# Tuning an antibody against Ruminococcus gnavus acyl carrier protein

The target is acyl carrier protein from Ruminococcus gnavus: MRYRNMEIENEIRKIVCSHVDVVLDPDKIQNNGTFDLLGINSINFIRIIIELEEKYSCEFDIDMLSFDAYPNFGEFVKYVKSIVPEN

The starting binder is an antibody Fv: VH: EVQLLESGGGLVQPGGSLRLSCAASGFTVRKYEMSWVRQAPGKGLEWVSAITPGIGITYYADSVKGRFTISRDNSKNTLYLQMNSLRAEDTAVYYCARGLFISTSPNELWGRGTLVTVSS VL: QSVLTQPPSVSAAPGQKVTISCSGSSSNIGKDTVSWYQQLPGTAPKLLIYDNSKRPSGIPDRFSGSKSGTSATLGITGLQTGDEADYYCGTADVSLDAFVFGGGTKLTVL

Co-folded model of the target and the binder:
Amino acid sequence: MRYRNMEIENEIRKIVCSHVDVVLDPDKIQNNGTFDLLGINSINFIRIIIELEEKYSCEFDIDMLSFDAYPNFGEFVKYVKSIVPEN
Amino acid sequence: EVQLLESGGGLVQPGGSLRLSCAASGFTVRKYEMSWVRQAPGKGLEWVSAITPGIGITYYADSVKGRFTISRDNSKNTLYLQMNSLRAEDTAVYYCARGLFISTSPNELWGRGTLVTVSS
Amino acid sequence: QSVLTQPPSVSAAPGQKVTISCSGSSSNIGKDTVSWYQQLPGTAPKLLIYDNSKRPSGIPDRFSGSKSGTSATLGITGLQTGDEADYYCGTADVSLDAFVFGGGTKLTVL
């Protein structure tokens, strides 16, 4: 359970880093960090969402498709965990 | 085996409406980004609209915003472009395509195109 | 008029090399990957290059792509008469929330 939650968070970090312009270490993303500091824009955010939806066979709510819906990275991780199906 | 086939083009007066269809075979439309691209006679390519996989986030070129609506019917495996308030400058061959905007994949696919003529 | 600027035409003899430039900005080529398209006369476009420099299966290695800063280049070596076509660059633009094409380049093989 704790191992699985860390696995999902680590994958979210990797997927976010693979879609941003800047060279970024996944481990350096702060939970209280905002998306504008990560180089996120409306296009690469949608790419992140699509990759996560495919990987975890989930769908984001329509109100959660903008990075403005998330005060910080930690809230994004919390939301994604809430919609990932249990095994 | 995989194919895209556009239909619904024709002659229409300015201010009129037209709906284009793009029938997909060999793959599931909902699983891919789908786009419309147009080409006026003798001119270059202009991207018009896209819809993302899954829930279907839609995007439009500024030149068509508020007048055109991209949609799909997953039960018919078909992409649509509803074109309203048509203008002479909308005259073009309209292509249906898989990919382009969000997807940067070698699995890109184009249809043959369908001609829309907007003329008095 | 195009967000991405390409020369209107280029020409060279069979067997020679040409390059086709694509000039953009920090909101498009500077932030996203470039693709290149070939349109043979009377046909739909075909993907030549994606992800700046990668070739789809079936595209010969005499077609190459590169990107530097806000500009991209398509290279074609060993020109053949069958390469006569229009060539377009394309990329996403983050300020427009749209995909954009260059104005196109007509290649003539003399």

The site centres on a helical stretch of the target, where Ile43, Ile46 and Ile50 form a hydrophobic surface beside Ser42 and the positively charged Arg47. Further along lie the acidic Glu53, Glu54 and Glu59 and the hydrophobic loop residues Phe60, Ile62 and Leu65.

Antibody residues are labelled heavy or light and numbered sequentially along each chain. Each mutant is built on the best design so far, called the reference, and compared with it. All structures and binding changes here are computed, not measured.

## 1. Heavy Ile102 and light Asp97

The mutant carrying heavy isoleucine 102 to leucine and light aspartate 97 to threonine is predicted to perform worse than the reference, which remains the starting design. Heavy Leu102, in CDR-H3, keeps the packing and backbone hydrogen bond with target Arg47 and adds contact with Ile46 and Ile50. Light Thr97, in CDR-L3, loses the hydrogen bond to target Ser42. That loss may outweigh the extra packing, though the two effects cannot be separated.

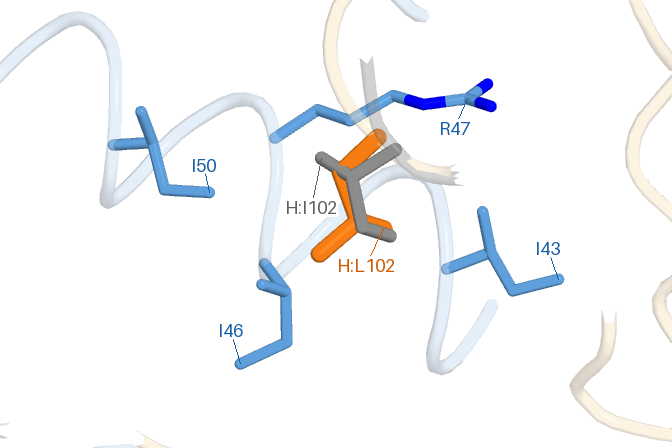
Heavy isoleucine 102 to leucine, with the old side chain gray, the new one orange, and target Ile43, Ile46, Arg47 and Ile50 blue. These views use one predicted model apiece and draw its polar contacts as dashes; the discussion ignores those that don't recur across predictions.

## 2. Heavy Arg30 and Thr52

With heavy arginine 30 to glutamine and threonine 52 to histidine, predicted binding is far worse. In the reference, heavy Arg30 in CDR-H1 forms a salt bridge with target Glu59, and heavy Thr52 in CDR-H2 rests against Ile50. The mutant cannot be placed reliably on the target, so lost charge pairing and crowding by histidine are only possible explanations.

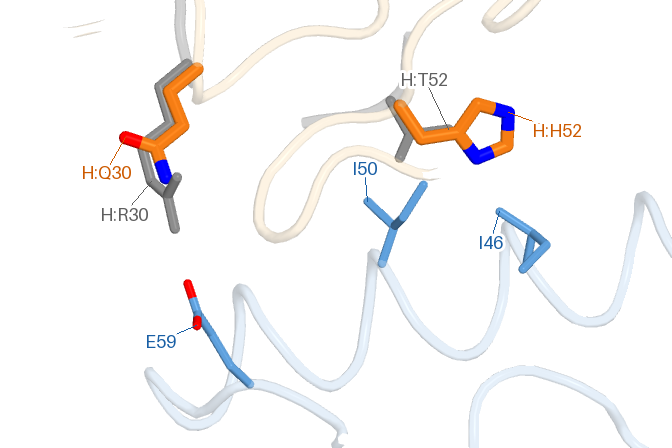
Heavy arginine 30 to glutamine and threonine 52 to histidine, overlaid on the reference pose near target Ile46, Ile50 and Glu59.

## 3. Heavy Phe101

For heavy phenylalanine 101 to leucine, the modelled interface binds better, and this mutant becomes the reference. Leucine preserves this CDR-H3 position's contact with target Ile43 and its backbone hydrogen bond to Arg47, while neighbouring heavy Ile102 now reaches Ile46. A smaller hydrophobic side chain may let the loop settle more closely against the helix.

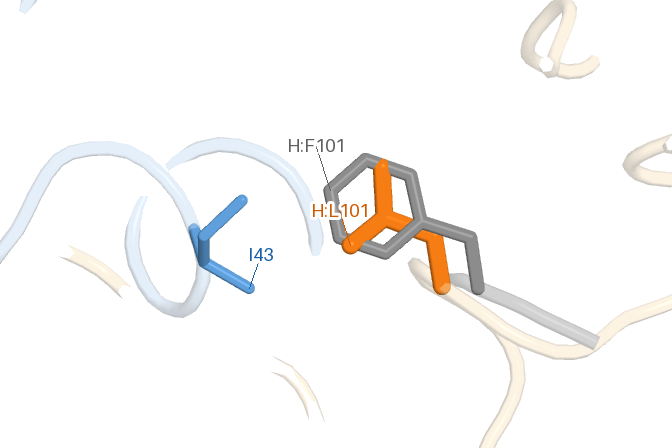
Heavy phenylalanine 101 to leucine beside target Ile43.

## 4. Light Asp97

Modelling suggests that light aspartate 97 to tyrosine costs the binder much of its affinity. Aspartate accepts a hydrogen bond from target Ser42, whereas the mutant has no dependable bound structure. A bulky ring probably cannot put its hydroxyl where the short carboxylate sits.

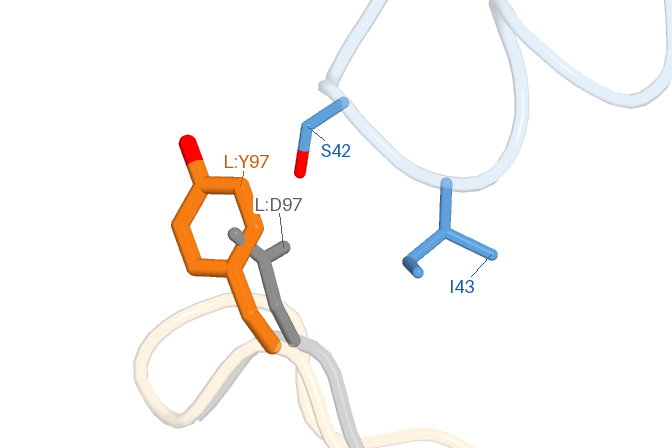
Light aspartate 97 to tyrosine, overlaid on the reference pose near target Ser42 and Ile43.

## 5. Heavy Ile102 and light Asp32

Against the reference, heavy isoleucine 102 to threonine with light aspartate 32 to tyrosine loses heavily on predicted affinity. Heavy Ile102 lies against target Ile46 and Arg47, and light Asp32 in CDR-L1 forms a salt bridge with that same arginine. The new contacts are uncertain, but either the reduced hydrophobic surface or the missing charge could weaken the hold around Arg47.

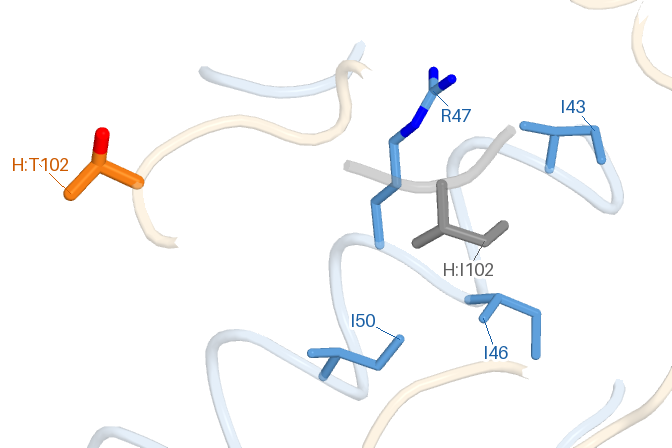
Heavy isoleucine 102 to threonine, overlaid on the reference pose near target Ile43, Ile46, Arg47 and Ile50.

## 6. Heavy Pro53 and Leu101

Given heavy proline 53 to valine and leucine 101 to tyrosine, the mutant is expected to fall far short of the reference in binding. Heavy Pro53 normally contacts target Ile50, and heavy Leu101 contacts Ile43. No trustworthy arrangement emerges for their replacements. Removing proline may loosen CDR-H2, while tyrosine restores aromatic bulk and brings a hydroxyl near a hydrophobic surface.

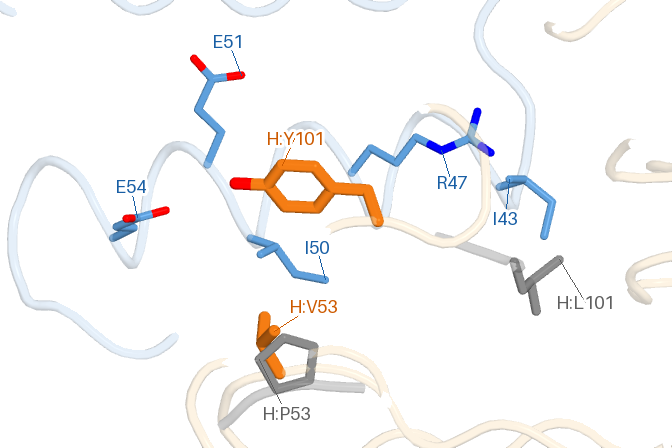
Heavy proline 53 to valine and leucine 101 to tyrosine, overlaid on the reference pose near target Ile43, Arg47, Ile50 and Glu54.

## 7. Heavy Ile102

The heavy isoleucine 102 to alanine mutant is predicted to perform far worse than the reference. Its placement is unresolved, but a methyl group is unlikely to replace isoleucine's packing against target Ile46 and Arg47. Since alanine could in principle still make the backbone hydrogen bond to Arg47, this single mutation suggests that the side chain itself matters.

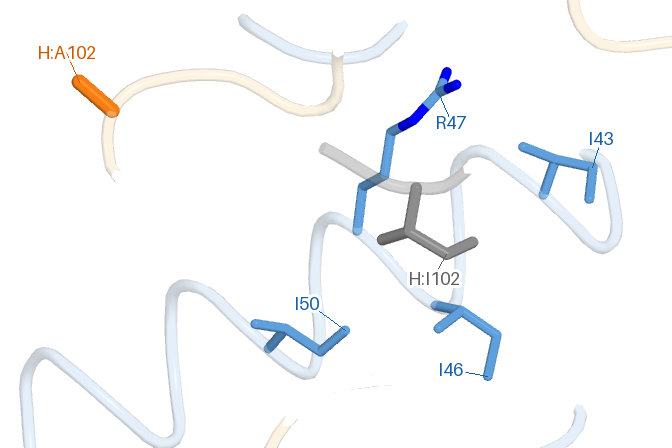
Heavy isoleucine 102 to alanine, overlaid on the reference pose near target Ile43, Ile46, Arg47 and Ile50.

## 8. Heavy Leu101 and light Ala92

With heavy leucine 101 to threonine and light alanine 92 to tyrosine, computed binding is much worse. Heavy Leu101 covers part of target Ile43, while light Ala92 in CDR-L3 only grazes Ile43 and Arg47. Threonine may offer too little hydrophobic surface, or tyrosine may not fit. There is no reliable structure to distinguish these possibilities.

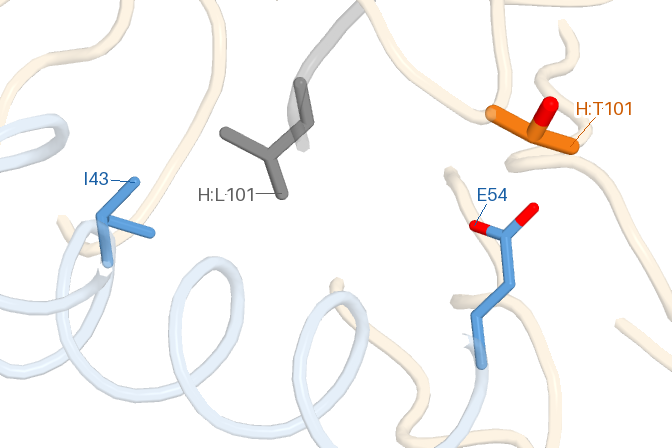
Heavy leucine 101 to threonine, overlaid on the reference pose near target Ile43 and Glu54.

## 9. Light Asp32

For light aspartate 32 to glutamate, the interface is predicted to bind far worse. Glutamate retains the charge that pairs with target Arg47, yet the mutant finds no convincing position on the target. The side chains differ by just a methylene group, which suggests that this salt bridge depends on geometry as well as charge.

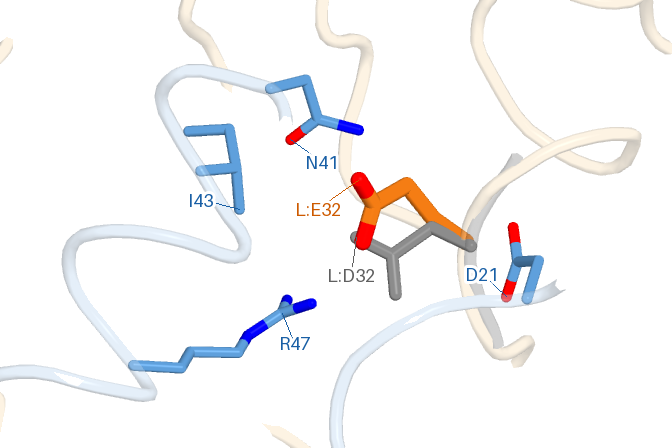
Light aspartate 32 to glutamate, overlaid on the reference pose near target Asp21, Asn41, Ile43 and Arg47.

## 10. Heavy Gly54 and Ile102

Modelling suggests that the binder gains affinity with heavy glycine 54 to lysine and isoleucine 102 to phenylalanine, and both enter the reference. Heavy Phe102 keeps isoleucine's contacts with target Ile46 and Arg47 and extends to Ile43 and Ile50, its broad ring apparently suiting this hydrophobic face.

In CDR-H2, where glycine only brushes target Glu59, heavy Lys54 lies against Glu53 and Glu59 and hydrogen bonds to the backbone of Glu53 and Cys58. Heavy Ile55 gains a backbone hydrogen bond to Glu59, although heavy Thr52 and Ile57 lose their packing against target Ile50 and Ile46, respectively. Either mutation, or both, could drive the gain.

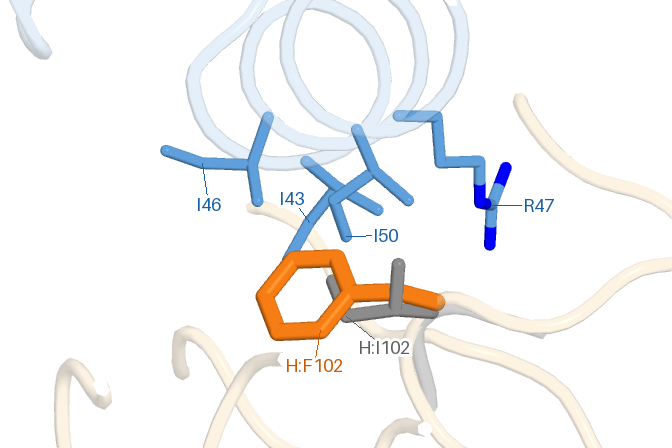
Heavy isoleucine 102 to phenylalanine among target Ile43, Ile46, Arg47 and Ile50.

## 11. Heavy Phe102 and light Asp32

Against the new reference, heavy phenylalanine 102 to threonine with light aspartate 32 to glutamate loses badly on predicted affinity. The mutations remove the ring spanning the target's helical isoleucines and lengthen the salt bridge partner of Arg47, leaving no well-defined complex. Glutamate alone is damaging in mutant 9, so threonine's share is unknown.

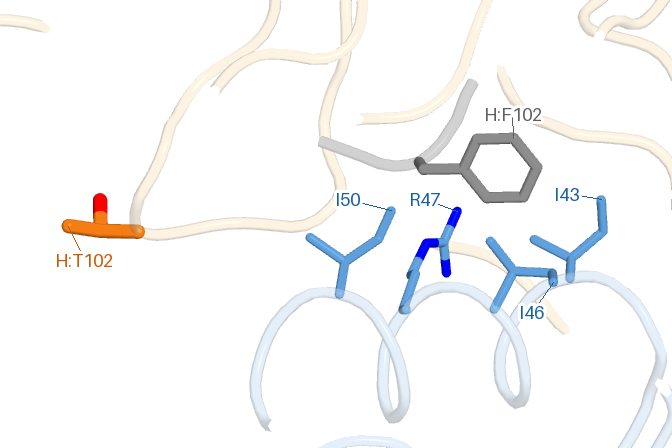
Heavy phenylalanine 102 to threonine, overlaid on the reference pose near target Ile43, Ile46, Arg47 and Ile50.

## 12. Heavy Ile55 and Ile57

Given heavy isoleucine 55 to arginine and isoleucine 57 to leucine, the mutant is expected to surpass the reference in binding, and both mutations carry forward. The two CDR-H2 isoleucines sit against target Ile62 and Leu65. Heavy Leu57 keeps the Leu65 contact, while heavy Arg55 instead lies along Glu53 and Glu59, forms salt bridges with them, and hydrogen bonds to the backbone of Phe60.

Elsewhere, heavy Thr52 regains target Ile50 and light Val94 adds a backbone hydrogen bond to Ser42. Heavy Arg30 gives up its salt bridge to Glu59, and heavy Lys54 its hold on Glu53. The new arginine seems better placed to serve this acidic patch, though its contribution is not isolated from leucine's.

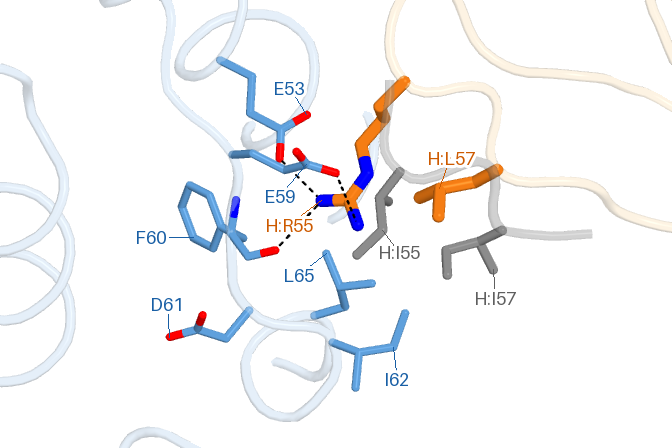
Heavy isoleucine 55 to arginine and isoleucine 57 to leucine near target Glu53, Glu59, Phe60, Ile62 and Leu65.

## 13. Heavy Ser103

The heavy serine 103 to threonine mutant is predicted to perform about on par with the reference, which keeps its serine. Neither residue makes lasting contact with the target from this CDR-H3 position, so the added methyl group probably has little to act on.

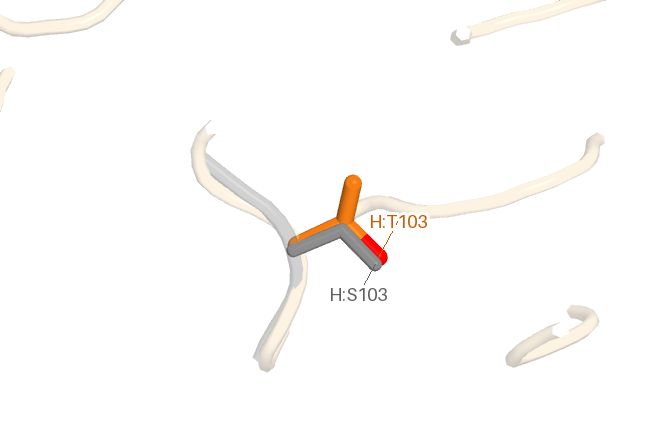
Heavy serine 103 to threonine, with no target residue close enough to show.

## 14. Light Asp93 and Asp97

With light aspartate 93 to phenylalanine and aspartate 97 to glutamate, predicted binding is far worse. In the reference, light Asp93 only skims target Ile43, and light Asp97 hydrogen bonds to Ser42. The mutant's contacts cannot be assigned. The ring might distort CDR-L3, or the longer acid might misplace the hydrogen bond.

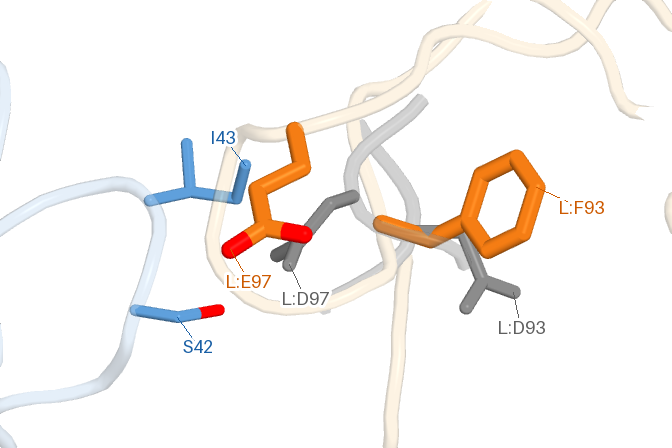
Light aspartate 93 to phenylalanine and aspartate 97 to glutamate, overlaid on the reference pose near target Ser42 and Ile43.

## 15. Heavy Tyr32 and light Asp97

For heavy tyrosine 32 to serine with light aspartate 97 to glutamate, the modelled interface binds about the same, and the reference stands. Heavy position 32, in CDR-H1, has no persistent target contact either way, and light Glu97 preserves the hydrogen bond to Ser42. Heavy Lys54 regains its bond to the target Glu53 backbone as light Val94 loses its bond to Ser42. Glutamate thus appears tolerable, making light Phe93 the likelier problem in mutant 14.

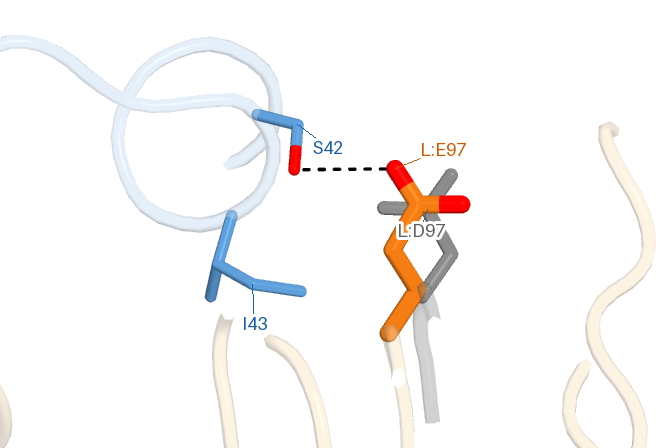
Light aspartate 97 to glutamate beside target Ser42 and Ile43.

## 16. Light Asp32

Modelling suggests a large loss of affinity upon light aspartate 32 to valine. Valine touches target Ile43 but cannot form the salt bridge with Arg47. The backbone hydrogen bonds from heavy Phe102 to Arg47 and light Val94 to Ser42 also disappear. A new salt bridge from light Lys67 to target Asp21 and a bond from heavy Lys54 to the Glu53 backbone do not compensate. Light Asp32 may therefore help position Arg47 for the heavy chain.

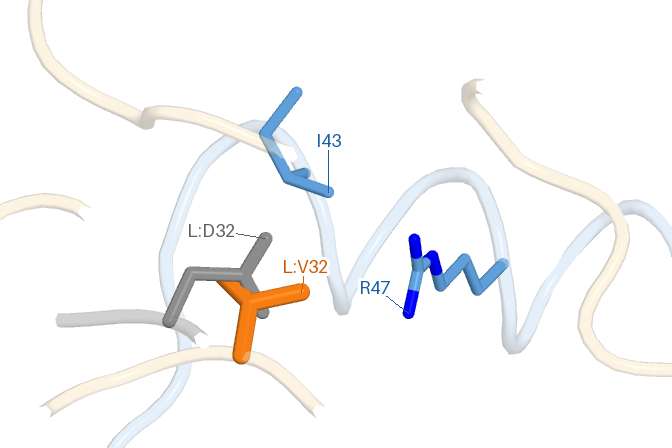
Light aspartate 32 to valine beside target Ile43 and Arg47.

## 17. Heavy Arg55

Against the reference, heavy arginine 55 to histidine loses by a wide margin on predicted affinity. The bound arrangement is uncertain, but histidine is shorter and mostly uncharged at neutral pH. It probably cannot bridge target Glu53 and Glu59 while reaching the Phe60 backbone as arginine does.

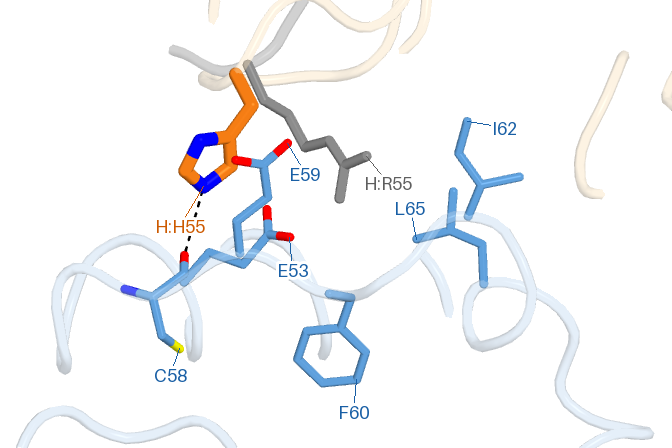
Heavy arginine 55 to histidine, overlaid on the reference pose near target Glu53, Glu59 and Phe60.

## 18. Heavy Thr52 and Lys54

Given heavy threonine 52 to glycine and lysine 54 to arginine, the mutant is expected to fall far below the reference in binding. Glycine abandons the contact with target Ile50, while arginine presses against Glu59 in place of lysine's glancing contacts with Glu53, Glu54 and Ser57. The antibody shifts, and heavy Arg55 loses its Glu53 salt bridge, Glu59 packing and Phe60 hydrogen bond. A more flexible loop or competition between adjacent arginines could be responsible.

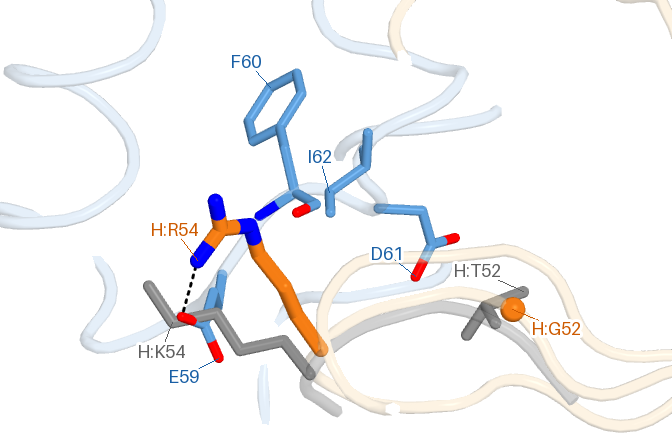
Heavy threonine 52 to glycine and lysine 54 to arginine near target Glu59, Phe60, Asp61 and Ile62, with the reference overlaid on the new pose.

## What the target asks of a binder

The best design is mutant 12: VH: EVQLLESGGGLVQPGGSLRLSCAASGFTVRKYEMSWVRQAPGKGLEWVSAITPKRGLTYYADSVKGRFTISRDNSKNTLYLQMNSLRAEDTAVYYCARGLLFSTSPNELWGRGTLVTVSS VL: QSVLTQPPSVSAAPGQKVTISCSGSSSNIGKDTVSWYQQLPGTAPKLLIYDNSKRPSGIPDRFSGSKSGTSATLGITGLQTGDEADYYCGTADVSLDAFVFGGGTKLTVL

It carries heavy Lys54, Arg55, Leu57, Leu101 and Phe102 with an unchanged light chain. Its interface is modelled with confidence, and it is predicted to bind far better than the start.

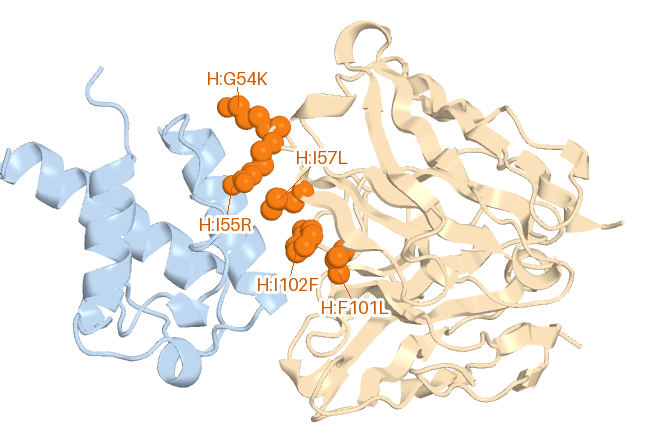
The final complex, with the target pale blue, the binder pale orange and side chains that differ from the start as orange spheres.

On the target helix, the predictions favor hydrophobic side chains of suitable size: leucine at heavy 101 against Ile43, and a large residue such as phenylalanine at heavy 102 across Ile43, Ile46 and Ile50. Target Arg47 is best held by backbone hydrogen bonds from those positions together with light Asp32. Near target Ser42, light 97 suits aspartate and appears to tolerate glutamate, while light Ala92 and Val94 lie against Ile43.

At the acidic patch, the predictions favor a long, positive arginine at heavy 55 between target Glu53 and Glu59, supported by heavy Thr52 and Pro53 on Ile50 and heavy Leu57 on Leu65.

They argue against lengthening or neutralizing light Asp32, shrinking heavy 102, or placing histidine at heavy 55 or tyrosine at light 97. Aromatic residues at light 92 or 93 and replacements for heavy Thr52 or Pro53 also look unfavorable, though that evidence comes only from paired mutations.